# Nanobody mutations at the surface of a RelE/ParE family toxin

A tryptophan on a short strand, beside two helices that mix small hydrophobic and charged residues, marks the site studied here. The target is a type II toxin-antitoxin system RelE/ParE family toxin from Chromatiaceae, possibly one domain of it, and the binder is a 113-residue nanobody. All structures and effects on binding are computed, not measured.

Target sequence: MRVHWHPSARDEADLAAAFYQRQREGLGRRFLDSLDDAVARASARPGIYPTLAPGIRKCRLKTFPYALVFRGEREIQILAVMHARRTPDYWRNRA

Starting nanobody: QVQLVESGGGLVQPGRSLRLSCAASGYNGTIFYAAWYRQAPGKQRELVASIFRAGIADYADSVKGRFTISRDNGKNTVYLQMNSLKPEDTAVYYCNVGSSKYWGQGTQVTVSS

Numbering is sequential along each chain, not by an antibody scheme. Each trial mutates the reference, the best design so far, and is compared with it.

## 1. F32I/G98R

Change: F32I/G98R. Predicted effect on the binder's hold on the target: much looser. Binder Phe32, in CDR1, lies against target Trp5, Arg10, Ala13, Asp14 and Leu32, while Gly98, in CDR3, only grazes target Arg29, Asp33 and Asp36. The mutant cannot be placed reliably, and the two effects cannot be separated.

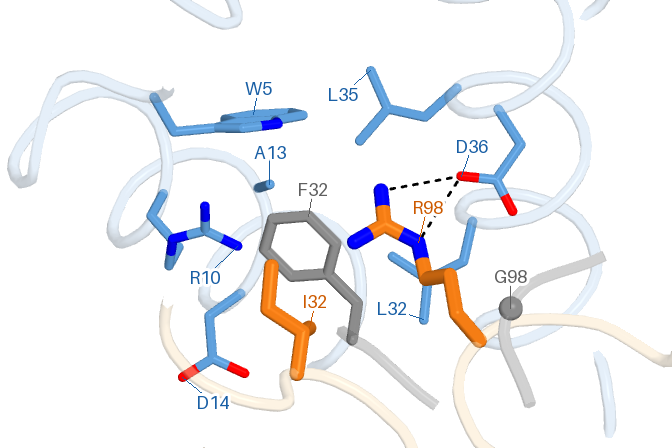
F32I/G98R near target Trp5, Leu32 and Asp36, with old side chains gray, new ones orange and target residues blue. The close-ups each come from a single predicted structure, whose polar contacts are dashed; the description keeps to bonds found in a majority of the models.

## 2. N28T

After N28T, the binder is predicted to bind as before. Asn28, in CDR1, rests against target Arg2, whereas threonine just brushes Val3. Binder Ser99 gains contact with target Asp36. The Arg2 contact appears dispensable here, and the reference is unchanged.

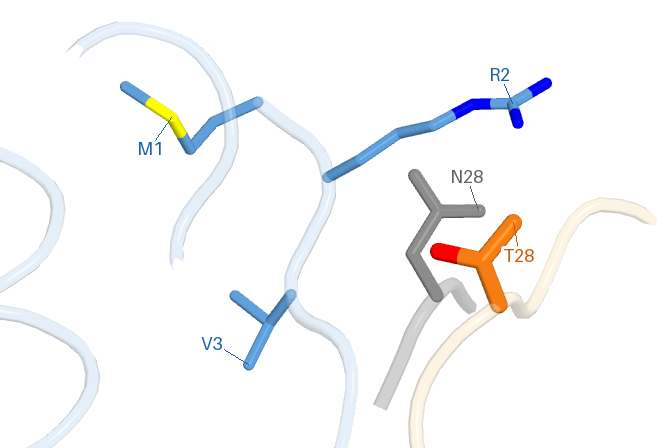
N28T beside target Met1, Arg2 and Val3.

## 3. F32I

For binding to the target, F32I is predicted to be strongly detrimental. This mutation alone leaves no dependable binding position. Isoleucine is hydrophobic but branched, and probably cannot replace a flat ring spanning target Trp5 and Leu32.

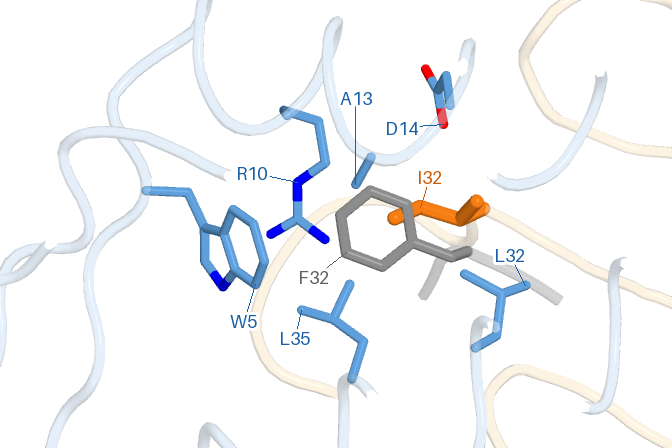
F32I among target Trp5, Arg10, Ala13 and Leu32.

## 4. F52V

The F52V mutant is expected to bind the target far less avidly than the reference. Phe52, in CDR2, covers target Ala17, Gln21, Gly28, Arg29 and Leu32. With valine the modelled complex is uncertain, plausibly because the side chain is too short to reach this patch.

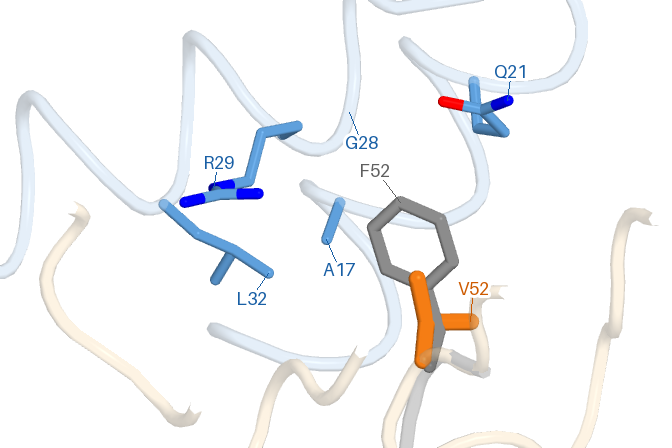
F52V laid onto the earlier design's pose, near target Ala17, Gln21 and Leu32.

## 5. A54I/D58E

Change: A54I/D58E. Predicted effect on the binder's hold: tighter. In CDR2, Ala54 hardly reaches target Asp14 and Ala18, but isoleucine settles against Asp14. Glu58 keeps the aspartate's hydrogen bond to target Gln21 and lies more closely against it, although it approaches the like-charged Glu25.

Binder Asn28 also gains hydrogen bonds to the backbone of target Met1 and Val3. The longer side chains may fill the interface better, but neither is tested alone. Both enter the reference.

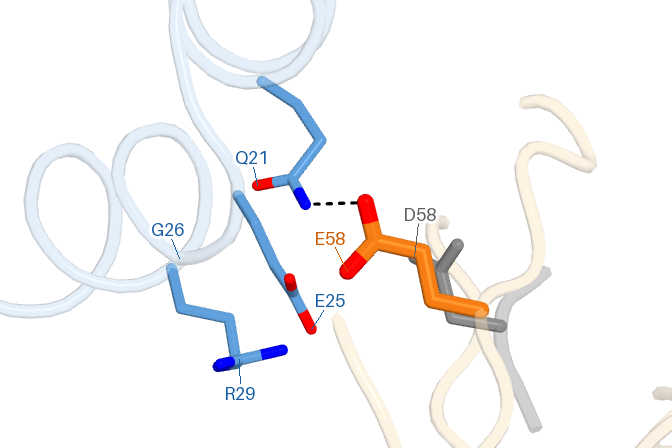
D58E near target Gln21, Glu25 and Arg29.

## 6. F32Y/S99K

After F32Y/S99K, the binder is predicted to bind much more loosely. In the reference, binder Phe32 sits by target Trp5, and Ser99, in CDR3, touches target Asp36. The mutant has no trustworthy placement. Tyrosine's hydroxyl may crowd the hydrophobic site, but the lysine could also be responsible.

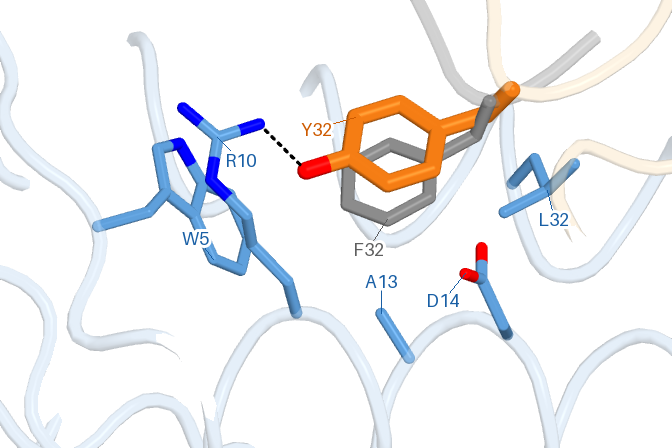
F32Y among target Trp5, Ala13 and Leu32.

## 7. R53W

For binding to the target, R53W is predicted to be detrimental. Arg53, in CDR2, lies along target Arg10 and Asp14 and forms a salt bridge with the latter. Tryptophan only skims Asp14, and binder Asn28 loses contacts with target Arg2 and Val3. A new hydrogen bond from binder Tyr37 to target Arg29 does not appear to offset the lost charge pair.

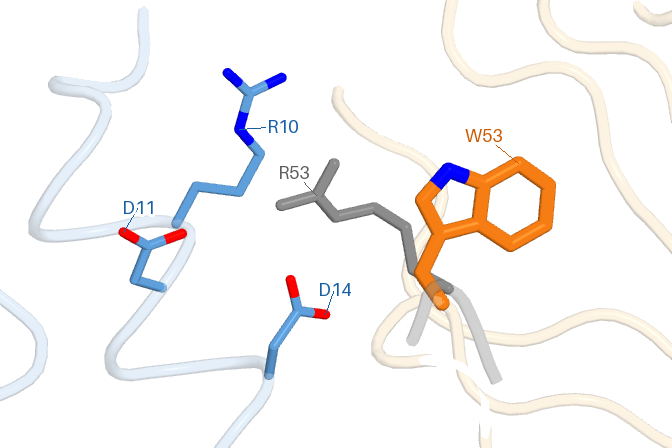
R53W beside target Arg10, Asp11 and Asp14.

## 8. F32T/E58I

The F32T/E58I mutant is expected to bind the target far less avidly than the reference. Threonine removes the ring next to target Trp5, and isoleucine cannot make Glu58's hydrogen bond to target Gln21. No reliable complex emerges. Given trial 3, losing the ring may suffice to explain this.

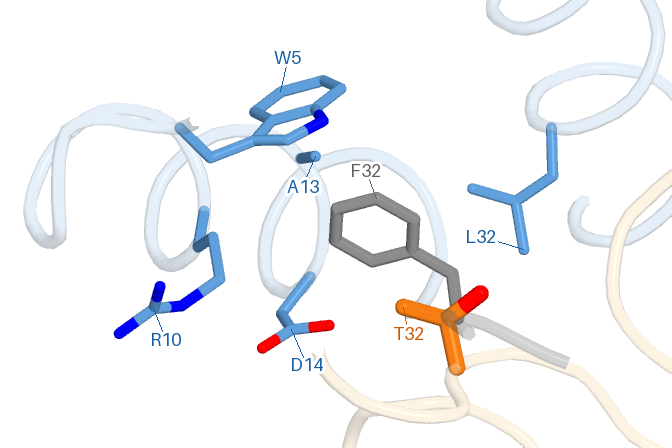
F32T laid onto the earlier design's pose, near target Trp5 and Leu32.

## 9. F32K/F52A

Change: F32K/F52A. Predicted effect on the binder's hold: much looser. Both binder rings that touch target Leu32 are removed, one for a charged chain and the other for a methyl group. The binder's position becomes uncertain, consistent with the single mutations at these sites.

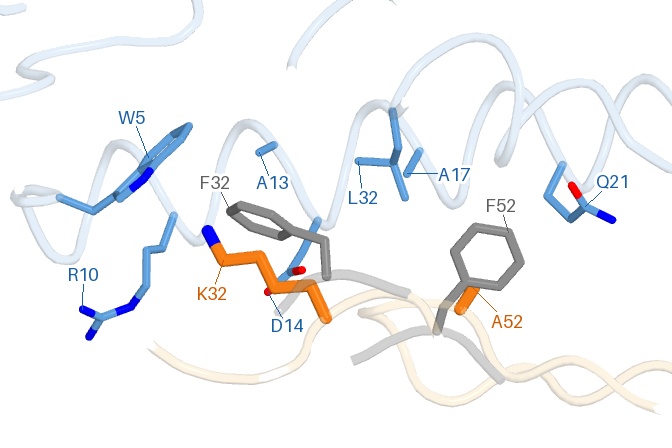
F32K/F52A laid onto the earlier design's pose, near target Trp5, Ala17 and Leu32.

## 10. S99N

After S99N, the binder is predicted to bind as before. Serine lies against target Asp36, while asparagine makes only glancing contact. This CDR3 position seems to tolerate another small polar residue, and the reference keeps serine.

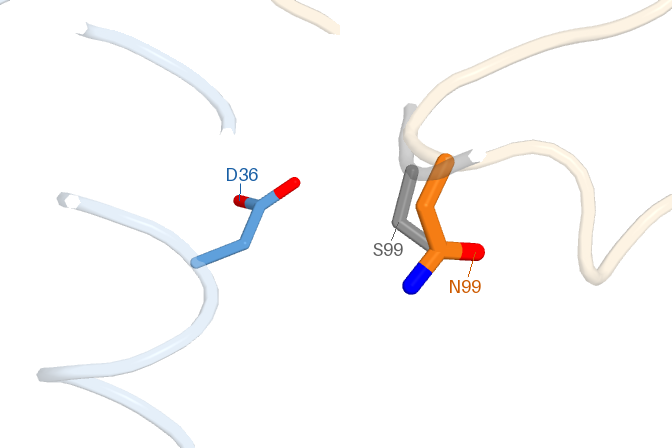
S99N beside target Asp36.

## 11. F32L

For binding to the target, F32L is predicted to be strongly detrimental. The new leucine retains contact with target Leu32 but loses Trp5, Arg10, Ala13 and Asp14. Binder Tyr33 also comes to touch target Leu32. As with isoleucine, hydrophobicity without the ring's breadth appears insufficient.

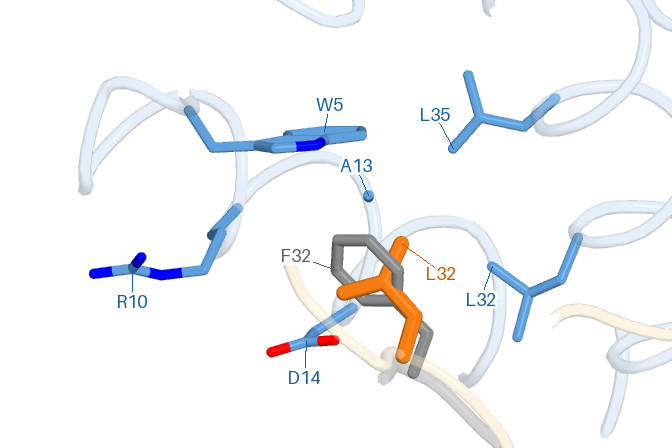
F32L among target Trp5, Ala13, Leu32 and Leu35.

## 12. R53S

The R53S mutant is expected to bind the target far less avidly than the reference. Serine gives up the salt bridge to target Asp14 and the contact with Arg10, though binder Asn96 gains a hydrogen bond to target Arg29. With both a large and a small neutral replacement faring worse, arginine's charge and reach probably matter.

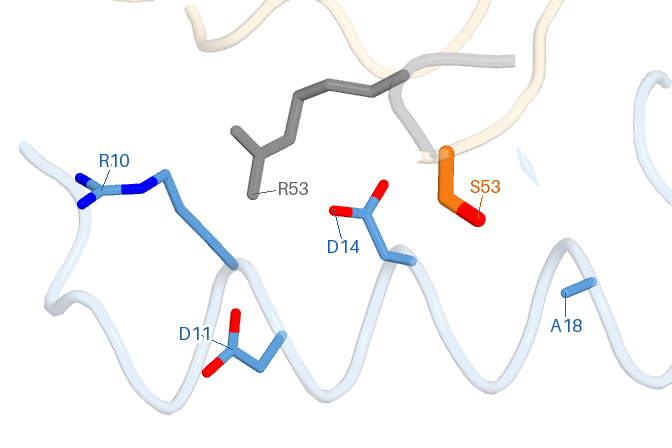
R53S near target Arg10, Asp14 and Ala18.

## 13. T30E/I56L

Change: T30E/I56L. Predicted effect on the binder's hold: neither tighter nor looser. In CDR1, Thr30 touches target Arg10, and glutamate adds a salt bridge to it and contact with Trp5. In CDR2, Leu56 meets target Gln21 where isoleucine meets Ala18. An exposed salt bridge may gain little over hydration, or the mutations may cancel. Neither is retained.

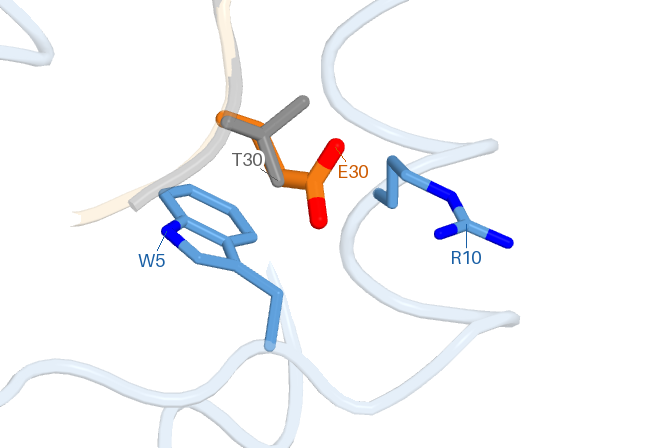
T30E beside target Trp5 and Arg10.

## 14. F52L/S100A

After F52L/S100A, the binder is predicted to bind more tightly. Leu52 keeps the contacts with target Ala17 and Gln21 but gives up Gly28 and Leu32. In CDR3, Ser100 is marginally in contact with target Asp33, and alanine has no persistent partner.

Binder Tyr33 now touches target Leu32 and hydrogen-bonds to Asp33, while binder Ser50 hydrogen-bonds to target Arg29. Leucine may let its neighbors settle while keeping a reach that valine lacks, although neither mutation is isolated. Both are carried forward.

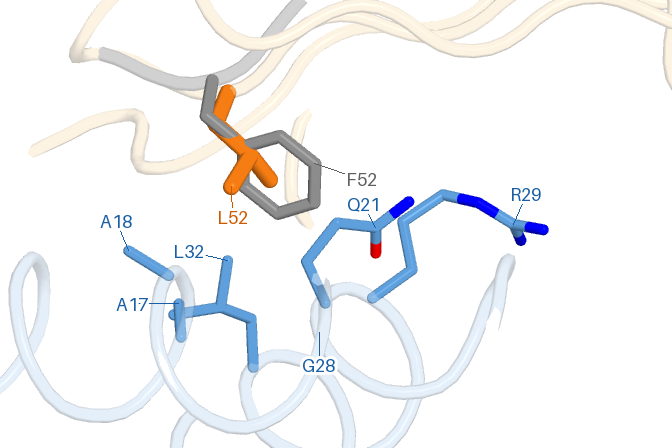
F52L near target Ala17, Gln21, Arg29 and Leu32.

## 15. A34M

For binding to the target, A34M is predicted to be beneficial. Neither alanine nor methionine at this CDR1 position makes lasting contact with the target. Target Arg29 changes partners, gaining hydrogen bonds from binder Tyr37 and Asn96 while losing its bond to Ser50 and a salt bridge with Glu58. Binder Leu52 gains target Ala18, and binder Tyr33 loses its bond to Asp33.

The effect is presumably indirect, through the nanobody's own packing, and the contacts do not settle its cause. Met34 joins the reference.

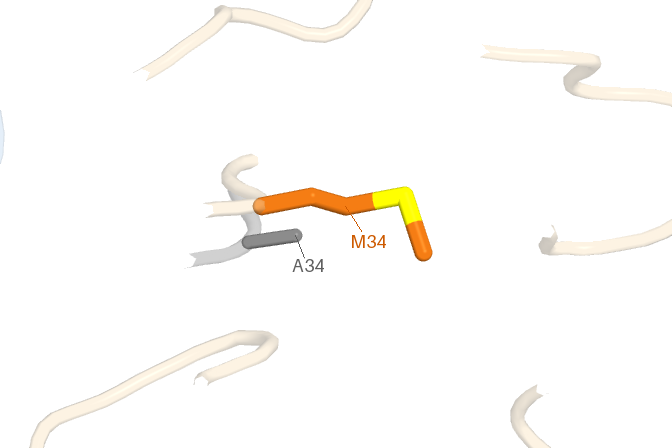
A34M, with no target residue close enough to be drawn.

## 16. F32L/S99L

The F32L/S99L mutant is expected to bind the target far less avidly than the reference. Leucine at binder position 32 keeps target Trp5 and Leu32 but loses Arg10, Ala13, Asp14 and Leu35. Leu99 lies against target Asp33, Asp36 and Asp37 without serine's hydrogen bond to Asp36. Binder Leu52 also loses target Ala18 and Gln21. F32L is damaging alone in trial 11, so the share of S99L is unclear.

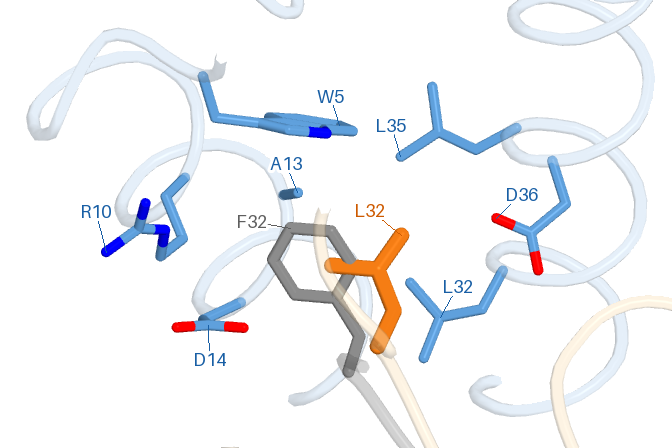
F32L near target Trp5, Leu32, Leu35 and Asp36.

## 17. L52G

Change: L52G. Predicted effect on the binder's hold: much looser. Glycine removes the side chain covering target Ala17, Ala18 and Gln21, and the complex can no longer be modelled with confidence. As with valine, too little bulk is the likely cause.

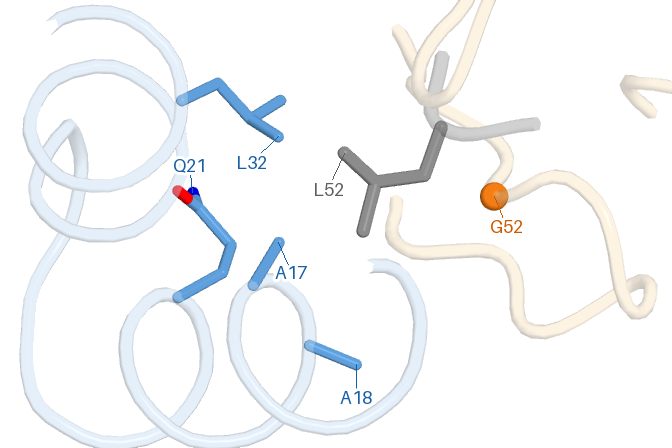
L52G near target Ala17, Ala18 and Gln21.

## 18. R53F/A100N

After R53F/A100N, the binder is predicted to bind much more loosely. Phe53 still lies against target Arg10 and Asp14 but cannot form the salt bridge. Asn100 loses the backbone hydrogen bond that Ala100 makes to target Asp33 in this reference, and binder Ser99 loses its bond to Asp36. The result fits a need for charge at position 53, though A100N may contribute.

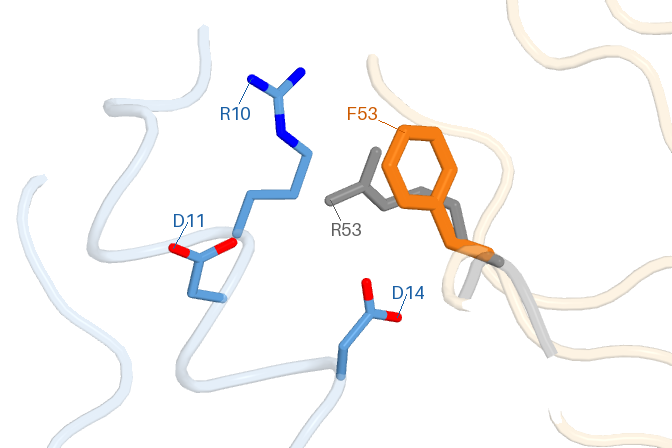
R53F beside target Arg10, Asp11 and Asp14.

## The final design

The best design is that of trial 15, carrying A34M/F52L/A54I/D58E/S100A. It is predicted to bind far better than the starting nanobody, with a confidently modelled interface.

Final sequence: QVQLVESGGGLVQPGRSLRLSCAASGYNGTIFYMAWYRQAPGKQRELVASILRIGIAEYADSVKGRFTISRDNGKNTVYLQMNSLKPEDTAVYYCNVGSAKYWGQGTQVTVSS

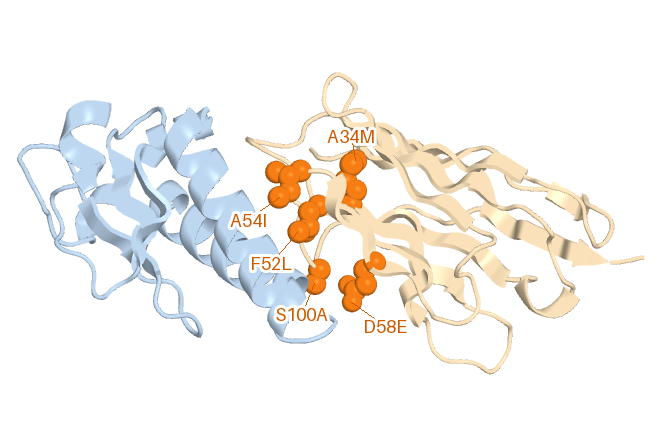
The final complex, with the target pale blue, the binder pale orange and side chains that differ from the start as orange spheres.

## What the target asks of a binder

The predictions favor phenylalanine at binder position 32, in the site formed by target Trp5, Arg10, Ala13, Asp14, Leu32 and Leu35. They favor arginine at 53, paired with target Asp14 despite the nearby Arg10, and a sizeable hydrophobic residue at 52, leucine or phenylalanine, over target Ala17 and Gln21.

Around this core, binder Tyr37 and Asn96 hydrogen-bond to target Arg29, while Ser99, the Ala100 backbone and Lys101 engage the acidic Asp33 and Asp36. Met34 is favored without touching the target, and Ile54, Glu58 and Ala100 are supported only as parts of double mutations. Positions 28, 30, 56 and 99 tolerate some change.

The predictions argue against aliphatic replacements for Phe32, short side chains at 52 and neutral residues at 53.